Editing a minibinder against a Klebsiella DUF4422 protein

The surface this binder covers combines a helical stretch rich in hydrophobic side chains, a loop bearing tyrosines and an isoleucine, and several arginines. It belongs to a DUF4422 domain-containing protein from the Klebsiella/Raoultella group. Nothing here was measured: every structure and outcome comes from structure prediction.

Target sequence: MELIMKIYVVAHKKFNVPSEEIYIPVKVGQAQLSFEQGVSDDTGDNISHLNDTFCEMTALYWIWKNVNILPGEIVGMVHYRRYFKSEKGNFPISKNEINSILSNYDILLPKKRNYYITTVENHYKKAHYWKDMQAVKNILSETNAEYLPYFEKMLSSKKVCLFNMFITKEHLFNAYCDWVFPILIELEKRIDRRTYDKYQNRVIGFIAERLFNVWILKNNNLNVKYVPVYNSEGESFIEKGIGFIKRQYFSKQELS

The starting binder, with 64 residues and three helices: VSIDDLSPDSREVFSLMRSVISAYKDSGLIDDDDLEELLAAMMKLLSSNGFDDETIEMIIDLLR

In silico complex, binder last:
Amino acid sequence: MELIMKIYVVAHKKFNVPSEEIYIPVKVGQAQLSFEQGVSDDTGDNISHLNDTFCEMTALYWIWKNVNILPGEIVGMVHYRRYFKSEKGNFPISKNEINSILSNYDILLPKKRNYYITTVENHYKKAHYWKDMQAVKNILSETNAEYLPYFEKMLSSKKVCLFNMFITKEHLFNAYCDWVFPILIELEKRIDRRTYDKYQNRVIGFIAERLFNVWILKNNNLNVKYVPVYNSEGESFIEKGIGFIKRQYFSKQELS
Amino acid sequence: VSIDDLSPDSREVFSLMRSVISAYKDSGLIDDDDLEELLAAMMKLLSSNGFDDETIEMIIDLLR
């Protein structure tokens, strides 16, 4: 018996698809997808037209509504340039290692971003528009009031799991989607984005990242495996930039 | 918050970090998501090297 596993790779442009058969491209943003392999978020029951604000969540919606995921099957979502690493540091993580992890854990998530000196709330206020986070709190108070303590716990934390990427089993995938999408769809109706630039217009994607943390906190019996993420386009530049700063400033401090 | 609020040592590291960010932006090598990842890595570097929280927050705010 072979357990079916599908790890959807969200892409808005052409990329080198991982060779392992579990990795399935999902084309988003419509205009870029006319010739690509895999599946597209603009068929069946979809919200593809909302990609500029929902971001990768339009792919997650498409999987939720259009893929028949059977009990016990493994499903995940990652990005064309962000993959989970294996324990040995290889990327992308293999089918065999995913099966091994999920024999003892309920869900694979990215290692949390650490803000060190500030909270998720304070960072969001400085990086984005706080009124939108207040709108989601209002939605929670109206229809999901039991989540409010965990929403506040997420905001007061110095660490957050980002990227809307995960690998889990069918029942948890469906439980999360059943919970999050009504909230995000209602939020989209309530927020005023008329003055937002292209980056800030991604607000539903930003809030979905934080709501995922709220869901994980509420479901505190889940055994979560936090896994390092490889970034194929940005990791090298970040490492080189940090290395440069270390050599130019901090090496001097050590020698003195 | 202004650059003048930083100590001379803090201004030096700020200038290096700003130059890295500017070089990457001018080249088109990083987007806004990459910038937030770079800022988080810079925050980690400052914290690991004994900068106090108030100074780190001032530097990161000025870079953003």
């Amino acid at each position: 018996m072979e357990l079916i596993m599908k790890i959807y790779v969200v892409a808005h442009k052409k990329f080198n698809v991982p060779s392992e058969e579990i990795y399935i491209p999902v084309k988003v943003g419509q205009a870029q997808l006319s010739f690509e392999q895999g599946v597209s978020d603009d068929t069946g029951d979809n919200i593809s037209h909302l990609n500029d604000t929902f971001c990768e969540m339009t792919a997650l919606y498409w999987i939720w509504k259009n893929v028949n995921i059977l009990p016990g099957e493994i499903v995940g979502m990652v990005h064309y340039r962000r993959y989970f690493k294996s324990e040995k540091g290889n990327f992308p993580i293999s089918k065999n290692e995913i099966n091994s992890i999920l024999s003892n854990y309920d869900i694979l998530l990215p290692k949390k971003r650490n803000y060190y000196i500030t909270t998720v709330e304070n960072h969001y206020k400085k990086a984005h528009y706080w009124k939108d986070m207040q709108a989601v709190k209002n939605i929670l108070s109206e229809t999901n009031a039991e989540y409010l303590p965990y929403f506040e716990k997420m905001l007061s934390s110095k660490k957050v799991c980002l990227f809307n990427m995960f690998i889990t089993k069918e029942h948890l995938f469906n439980a999360y989607c059943d919970w999050v999408f009504p909230i995000l769809i209602e939020l989209e109706k309530r927020i005023d984005r008329r003055t937002y630039d292209k980056y800030q217009n991604r607000v539903i994607g930003f809030i979905a990242e934080r709501l995922f943390n709220v869901w994980i906190l509420k479901n505190n019996n889940l055994n979560v495996k936090y896994v390092p993420v490889y970034n194929s386009e940005g990791e090298s530049f970040i490492e080189k930039g940090i290395g440069f700063i270390k050599r130019q400033y901090f090496s001097k401090q050590e020698l003195s | 918050v202004s650059i003048d609020d930083l100590s001379p040592d803090s201004r030096e590291v700020f200038s290096l970090m700003r130059s890295v960010i500017s070089a990457y932006k001018d080249s088109g090598l990083i987007d806004d998501d990459d910038l937030e990842e770079l800022l988080a890595a810079m925050m980690k570097l400052l914290s690991s090297n004994g900068f106090d929280d108030e100074t780190i927050e001032m530097i990161i705010d000025l870079l953003r």

Each design edits the baseline, meaning the best design so far. Edited positions always belong to the binder.

Problem: What happens with E37->D and A41->L, both in helix 2?

Solution: The design scores below the baseline. E37 had formed a salt bridge with target R82, hydrogen-bonded to N231 and touched F163, while A41 lay against target I242. The variant has no reliable pose. Aspartate may be too short or leucine too bulky, but the edits cannot be separated.

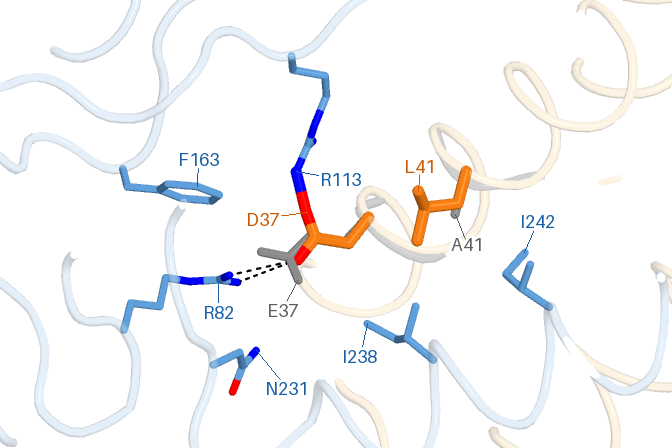
E37->D and A41->L near target R82, N231 and I242, with old side chains gray, new ones orange and target residues blue. Throughout, dashed lines are the polar contacts of just the one model drawn; only those that persist from model to model count as bonds in the text.

Problem: How do D9->I in helix 1 and I56->A in helix 3 fare?

Solution: By the score, the pair is inferior. D9 only grazed target Y249, whereas I56 rested on target I117. Shrinking it to alanine plausibly gives up hydrophobic packing, though the new placement is too uncertain to tell.

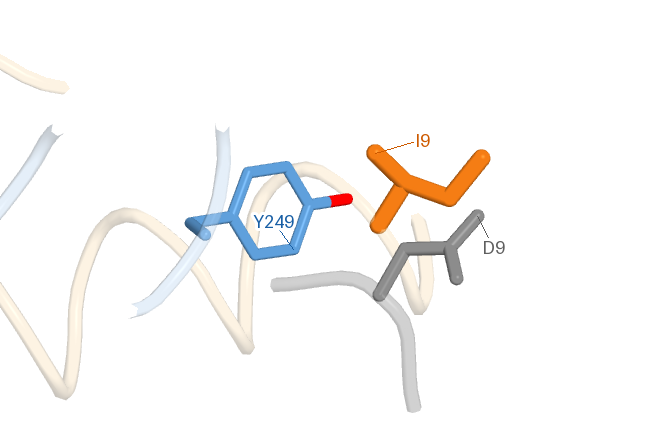
D9->I beside target Y249.

Problem: What about E36->K and L46->M in helix 2?

Solution: This design scores below the baseline. E36 hydrogen-bonded to target H123, and L46 just brushed target F250. The model cannot settle on a pose, but reversing the charge at 36 may cost that bond and bring a positive group near the target's arginines.

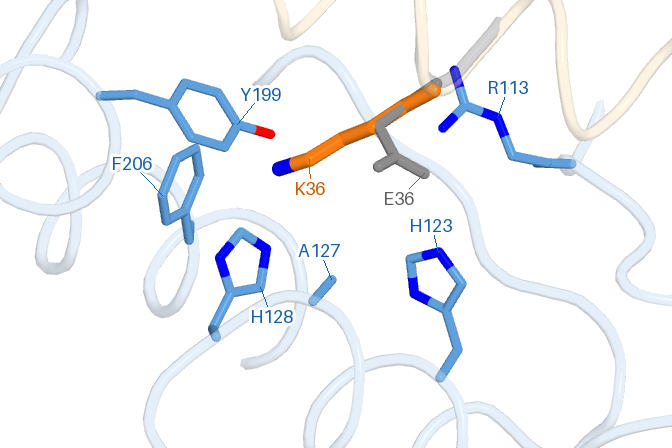
E36->K, laid onto the earlier design's pose, near target R113, H123 and Y199.

Problem: What does D31->S do in the loop before helix 2?

Solution: It is inferior by the score. D31 made a salt bridge with target R81, which neutral serine cannot replace, and no dependable pose emerges. Since this edit stands alone, it suggests that the acid matters.

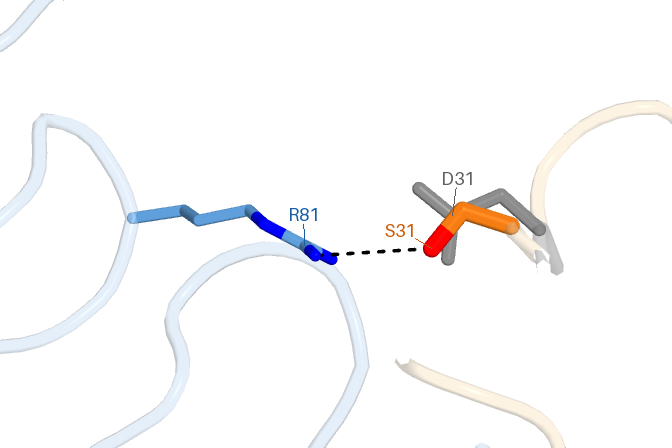
D31->S beside target R81.

Problem: Next come E12->L in helix 1 and S47->R in helix 2. What follows?

Solution: Together they score below the baseline. E12 lay against target Y249, and S47 scarcely reached target Y116. One edit removes a charge and the other adds a long, positive side chain. With the pose uncertain, the contacts offer no explanation.

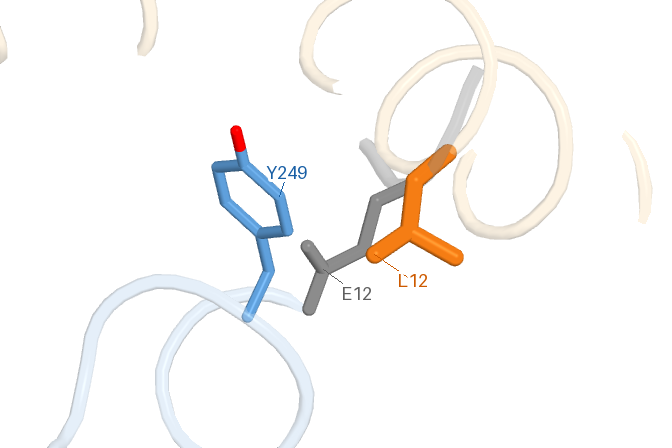
E12->L beside target Y249.

Problem: How does M42->F in helix 2 work with E57->L in helix 3?

Solution: The design is superior by the score and becomes the baseline. M42 touched target I245, while F42 meets I242. L57 gives up the glutamate's salt bridge with target K126, keeps I117 and adds T118. Elsewhere, binder R64 reaches K126, binder E37 trades F163 for I238, and binder Y24 stops packing against G241. Better hydrophobic fit may outweigh the lost charge pair, though neither edit can claim the credit alone.

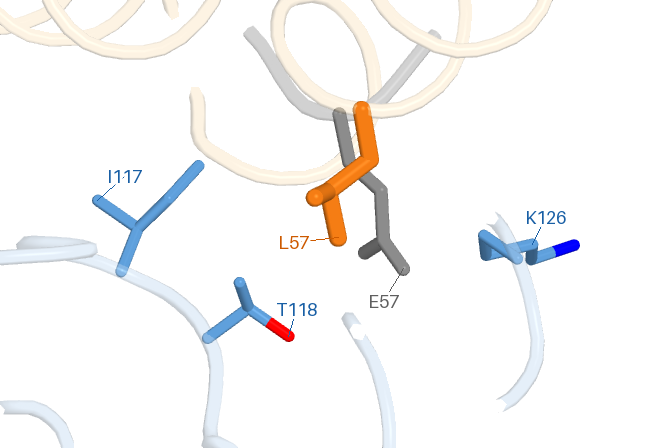
E57->L with target I117, T118 and K126.

Problem: What is the effect of D34->A and E36->Q in helix 2?

Solution: The result scores far below the baseline. D34 had paired with target R81 and R82, and E36 with target H123. No trustworthy pose remains. Both edits remove negative charge facing a basic patch, a likely cause even though glutamine can still form hydrogen bonds.

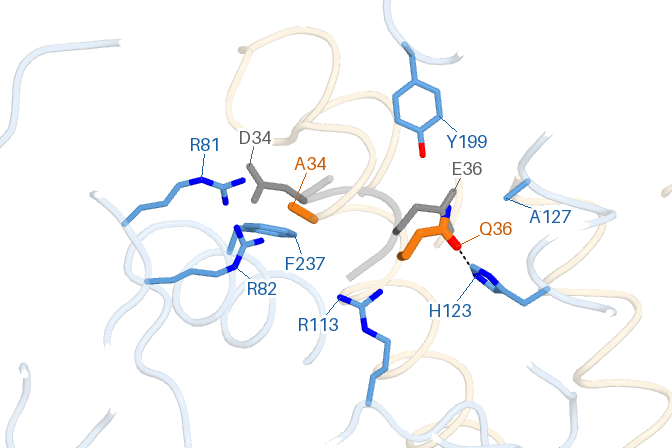
D34->A and E36->Q near target R81, R82 and H123.

Problem: What comes of E37->I in helix 2 with D53->N in helix 3?

Solution: The combination is inferior by the score. I37 keeps target I238 and picks up F163, but loses the salt bridge with R82. N53 touches target I117 as D53 did, and binder A40 loses R113. The missing salt bridge is the likelier cause, although it is not isolated.

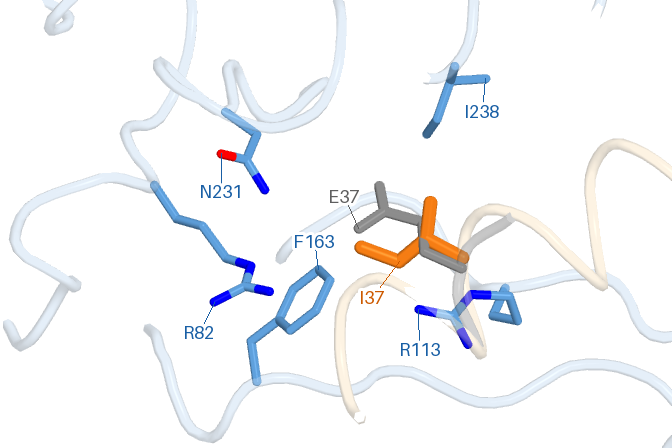
E37->I among target R82, F163 and I238.

Problem: How do V20->L in helix 1 and L45->K in helix 2 compare with the baseline?

Solution: They score far below it. V20 sat against target F244, and L45 nestled among target I242, I245, K246 and F250. The variant cannot be placed reliably. Lysine would put a charge into a greasy pocket beside another lysine, and the larger L20 might add crowding.

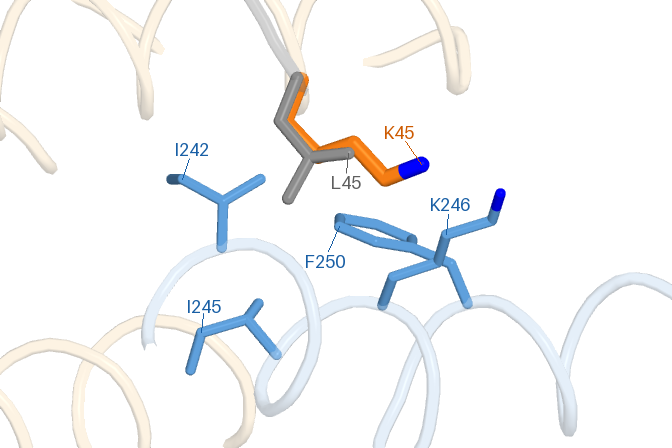
L45->K among target I242, I245, K246 and F250.

Problem: What happens with L38->R in helix 2 and F51->L in the following loop?

Solution: By the score, this design is far inferior. L38 had covered target I238, and F51 met target Y249 and F250. The pose is uncertain, but arginine seems a poor partner for isoleucine, and leucine offers less surface to those rings.

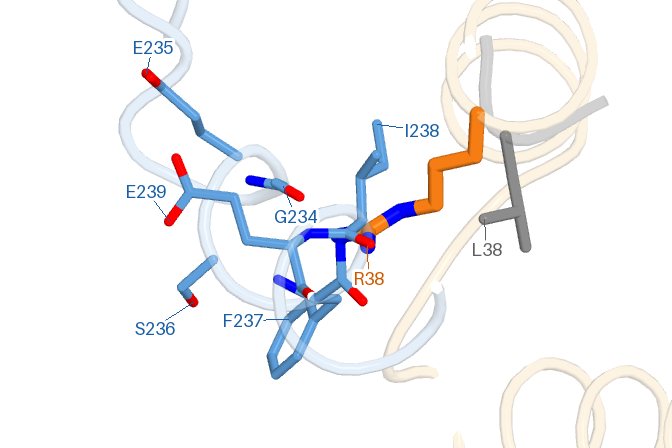
L38->R, laid onto the earlier design's pose, near target F237 and I238.

Problem: What does D34->Q do alone?

Solution: It scores below the baseline. Q34 exchanges the salt bridges with target R81 and R82 for a hydrogen bond to the E233 backbone and contact with F237. Binder E37 gains a salt bridge with target R113, apparently not enough to compensate. As the alanine design hinted, this position seems to prefer a negative charge.

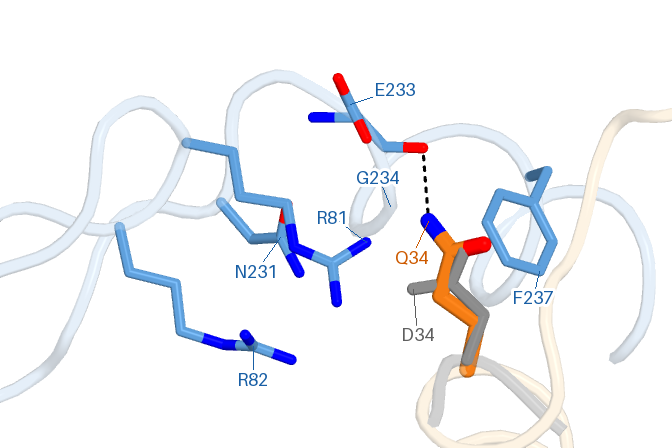
D34->Q near target R81, R82, E233 and F237.

Problem: And S47->V, in helix 2?

Solution: Valine scores above the baseline and is carried forward. S47 grazed target I117, and V47 lightly touches both Y116 and I117, while binder M43 loses I117. A small nonpolar group may suit this rim, but such faint contacts do not really explain the gain.

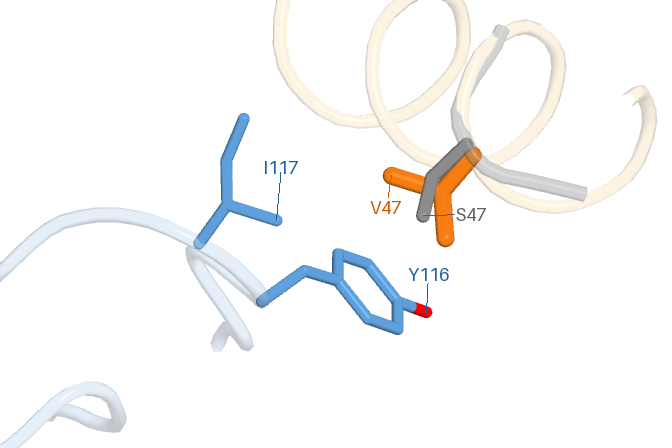
S47->V beside target Y116 and I117.

Problem: How does D32->H in helix 2 fare alongside D34->Q?

Solution: The pair is inferior by the score. H32 lies against target Y199, as D32 did. Q34 again turns to target E233 and F237, abandoning R81 and this baseline's hydrogen bond to N231. Binder D33 and E37 pick up those partners, but E37 loses I238 and binder V13 loses Y249. The result resembles that of D34->Q alone.

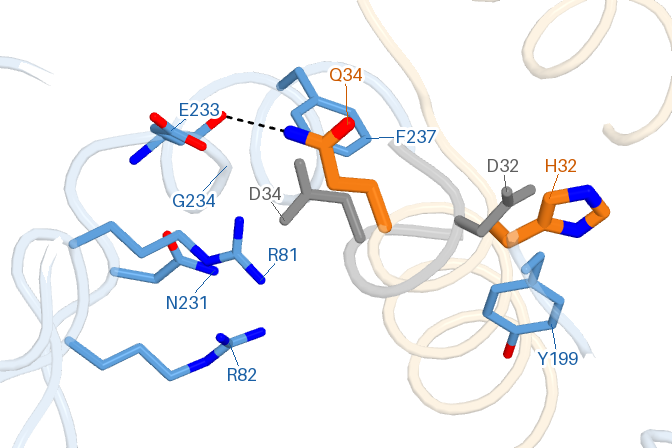
D32->H and D34->Q near target R81, Y199, E233 and F237.

Problem: What if D32->H is paired with A40->N, also in helix 2?

Solution: This version is superior by the score, and both edits join the baseline. H32 stays on target Y199. N40 keeps alanine's contact with target R113 and adds a hydrogen bond to the N114 backbone, while binder M43 loses Y115. An amide suits an exposed loop backbone, so that bond may help, but neither edit is tested alone.

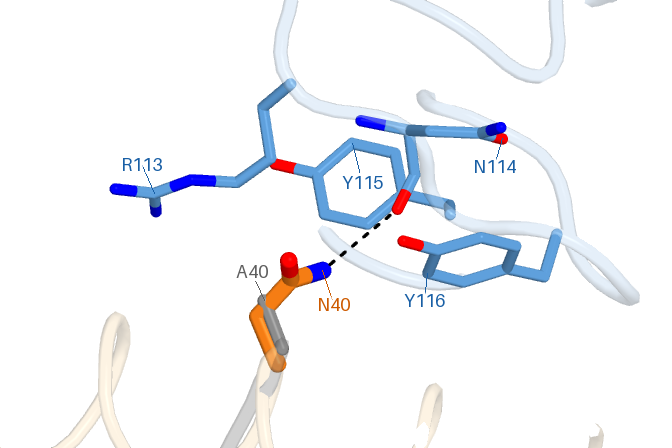
A40->N beside target R113, N114, Y115 and Y116.

Problem: What do D9->H in helix 1 and L57->M in helix 3 change?

Solution: The design scores about level with the baseline, which stays. H9 skims target Y249, as D9 did, and also Q253. M57 covers target I117 and T118 just as leucine did, suggesting that either hydrophobic side chain can serve.

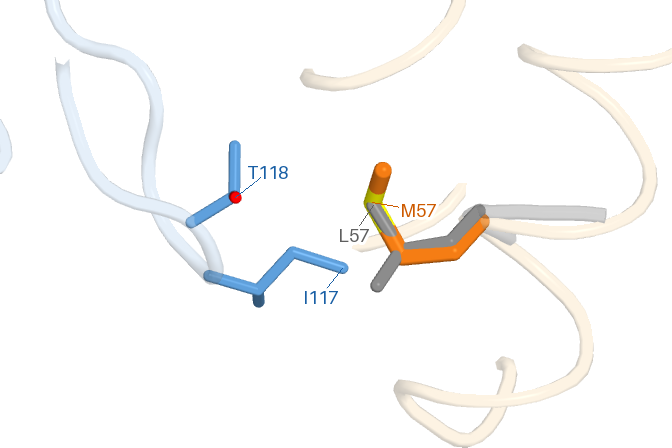
L57->M with target I117 and T118.

The best design carries D32->H, A40->N, M42->F, S47->V and E57->L. It scores far above the start, and its interface is predicted with confidence.

Final sequence: VSIDDLSPDSREVFSLMRSVISAYKDSGLIDHDDLEELLNAFMKLLVSNGFDDETILMIIDLLR

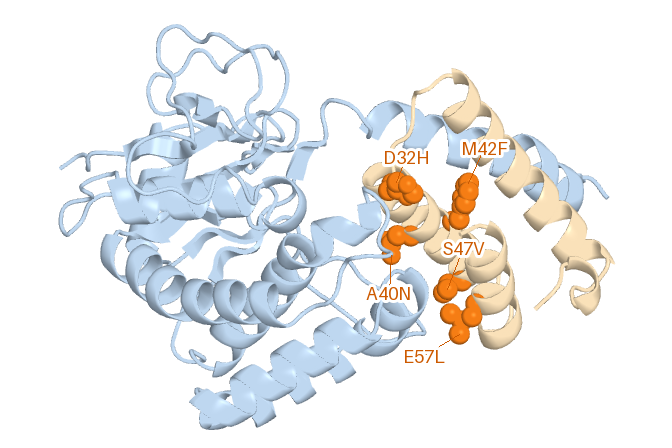
The final complex, with the target pale blue, the binder pale orange and side chains changed from the start as orange spheres.

For this target, the predictions favor acids facing the basic patch: binder D31 and D34 for target R81, E37 for R82 and E36 for H123. The evidence is cleanest at 31 and 34, which were edited alone. They also favor hydrophobic binder residues at 38, 42, 45 and 51 along the target helix from I238 to F250, with helix 1 covering F244 and Y249.

Around the target's R113 to T118 loop, the favored binder has asparagine at 40, valine at 47, isoleucine at 56 and leucine or methionine at 57. Most of these preferences come from paired edits and remain tentative. The predictions argue against neutralizing the acids at 31, 34, 36 and 37, or putting positive charges into the hydrophobic face at 38 and 45.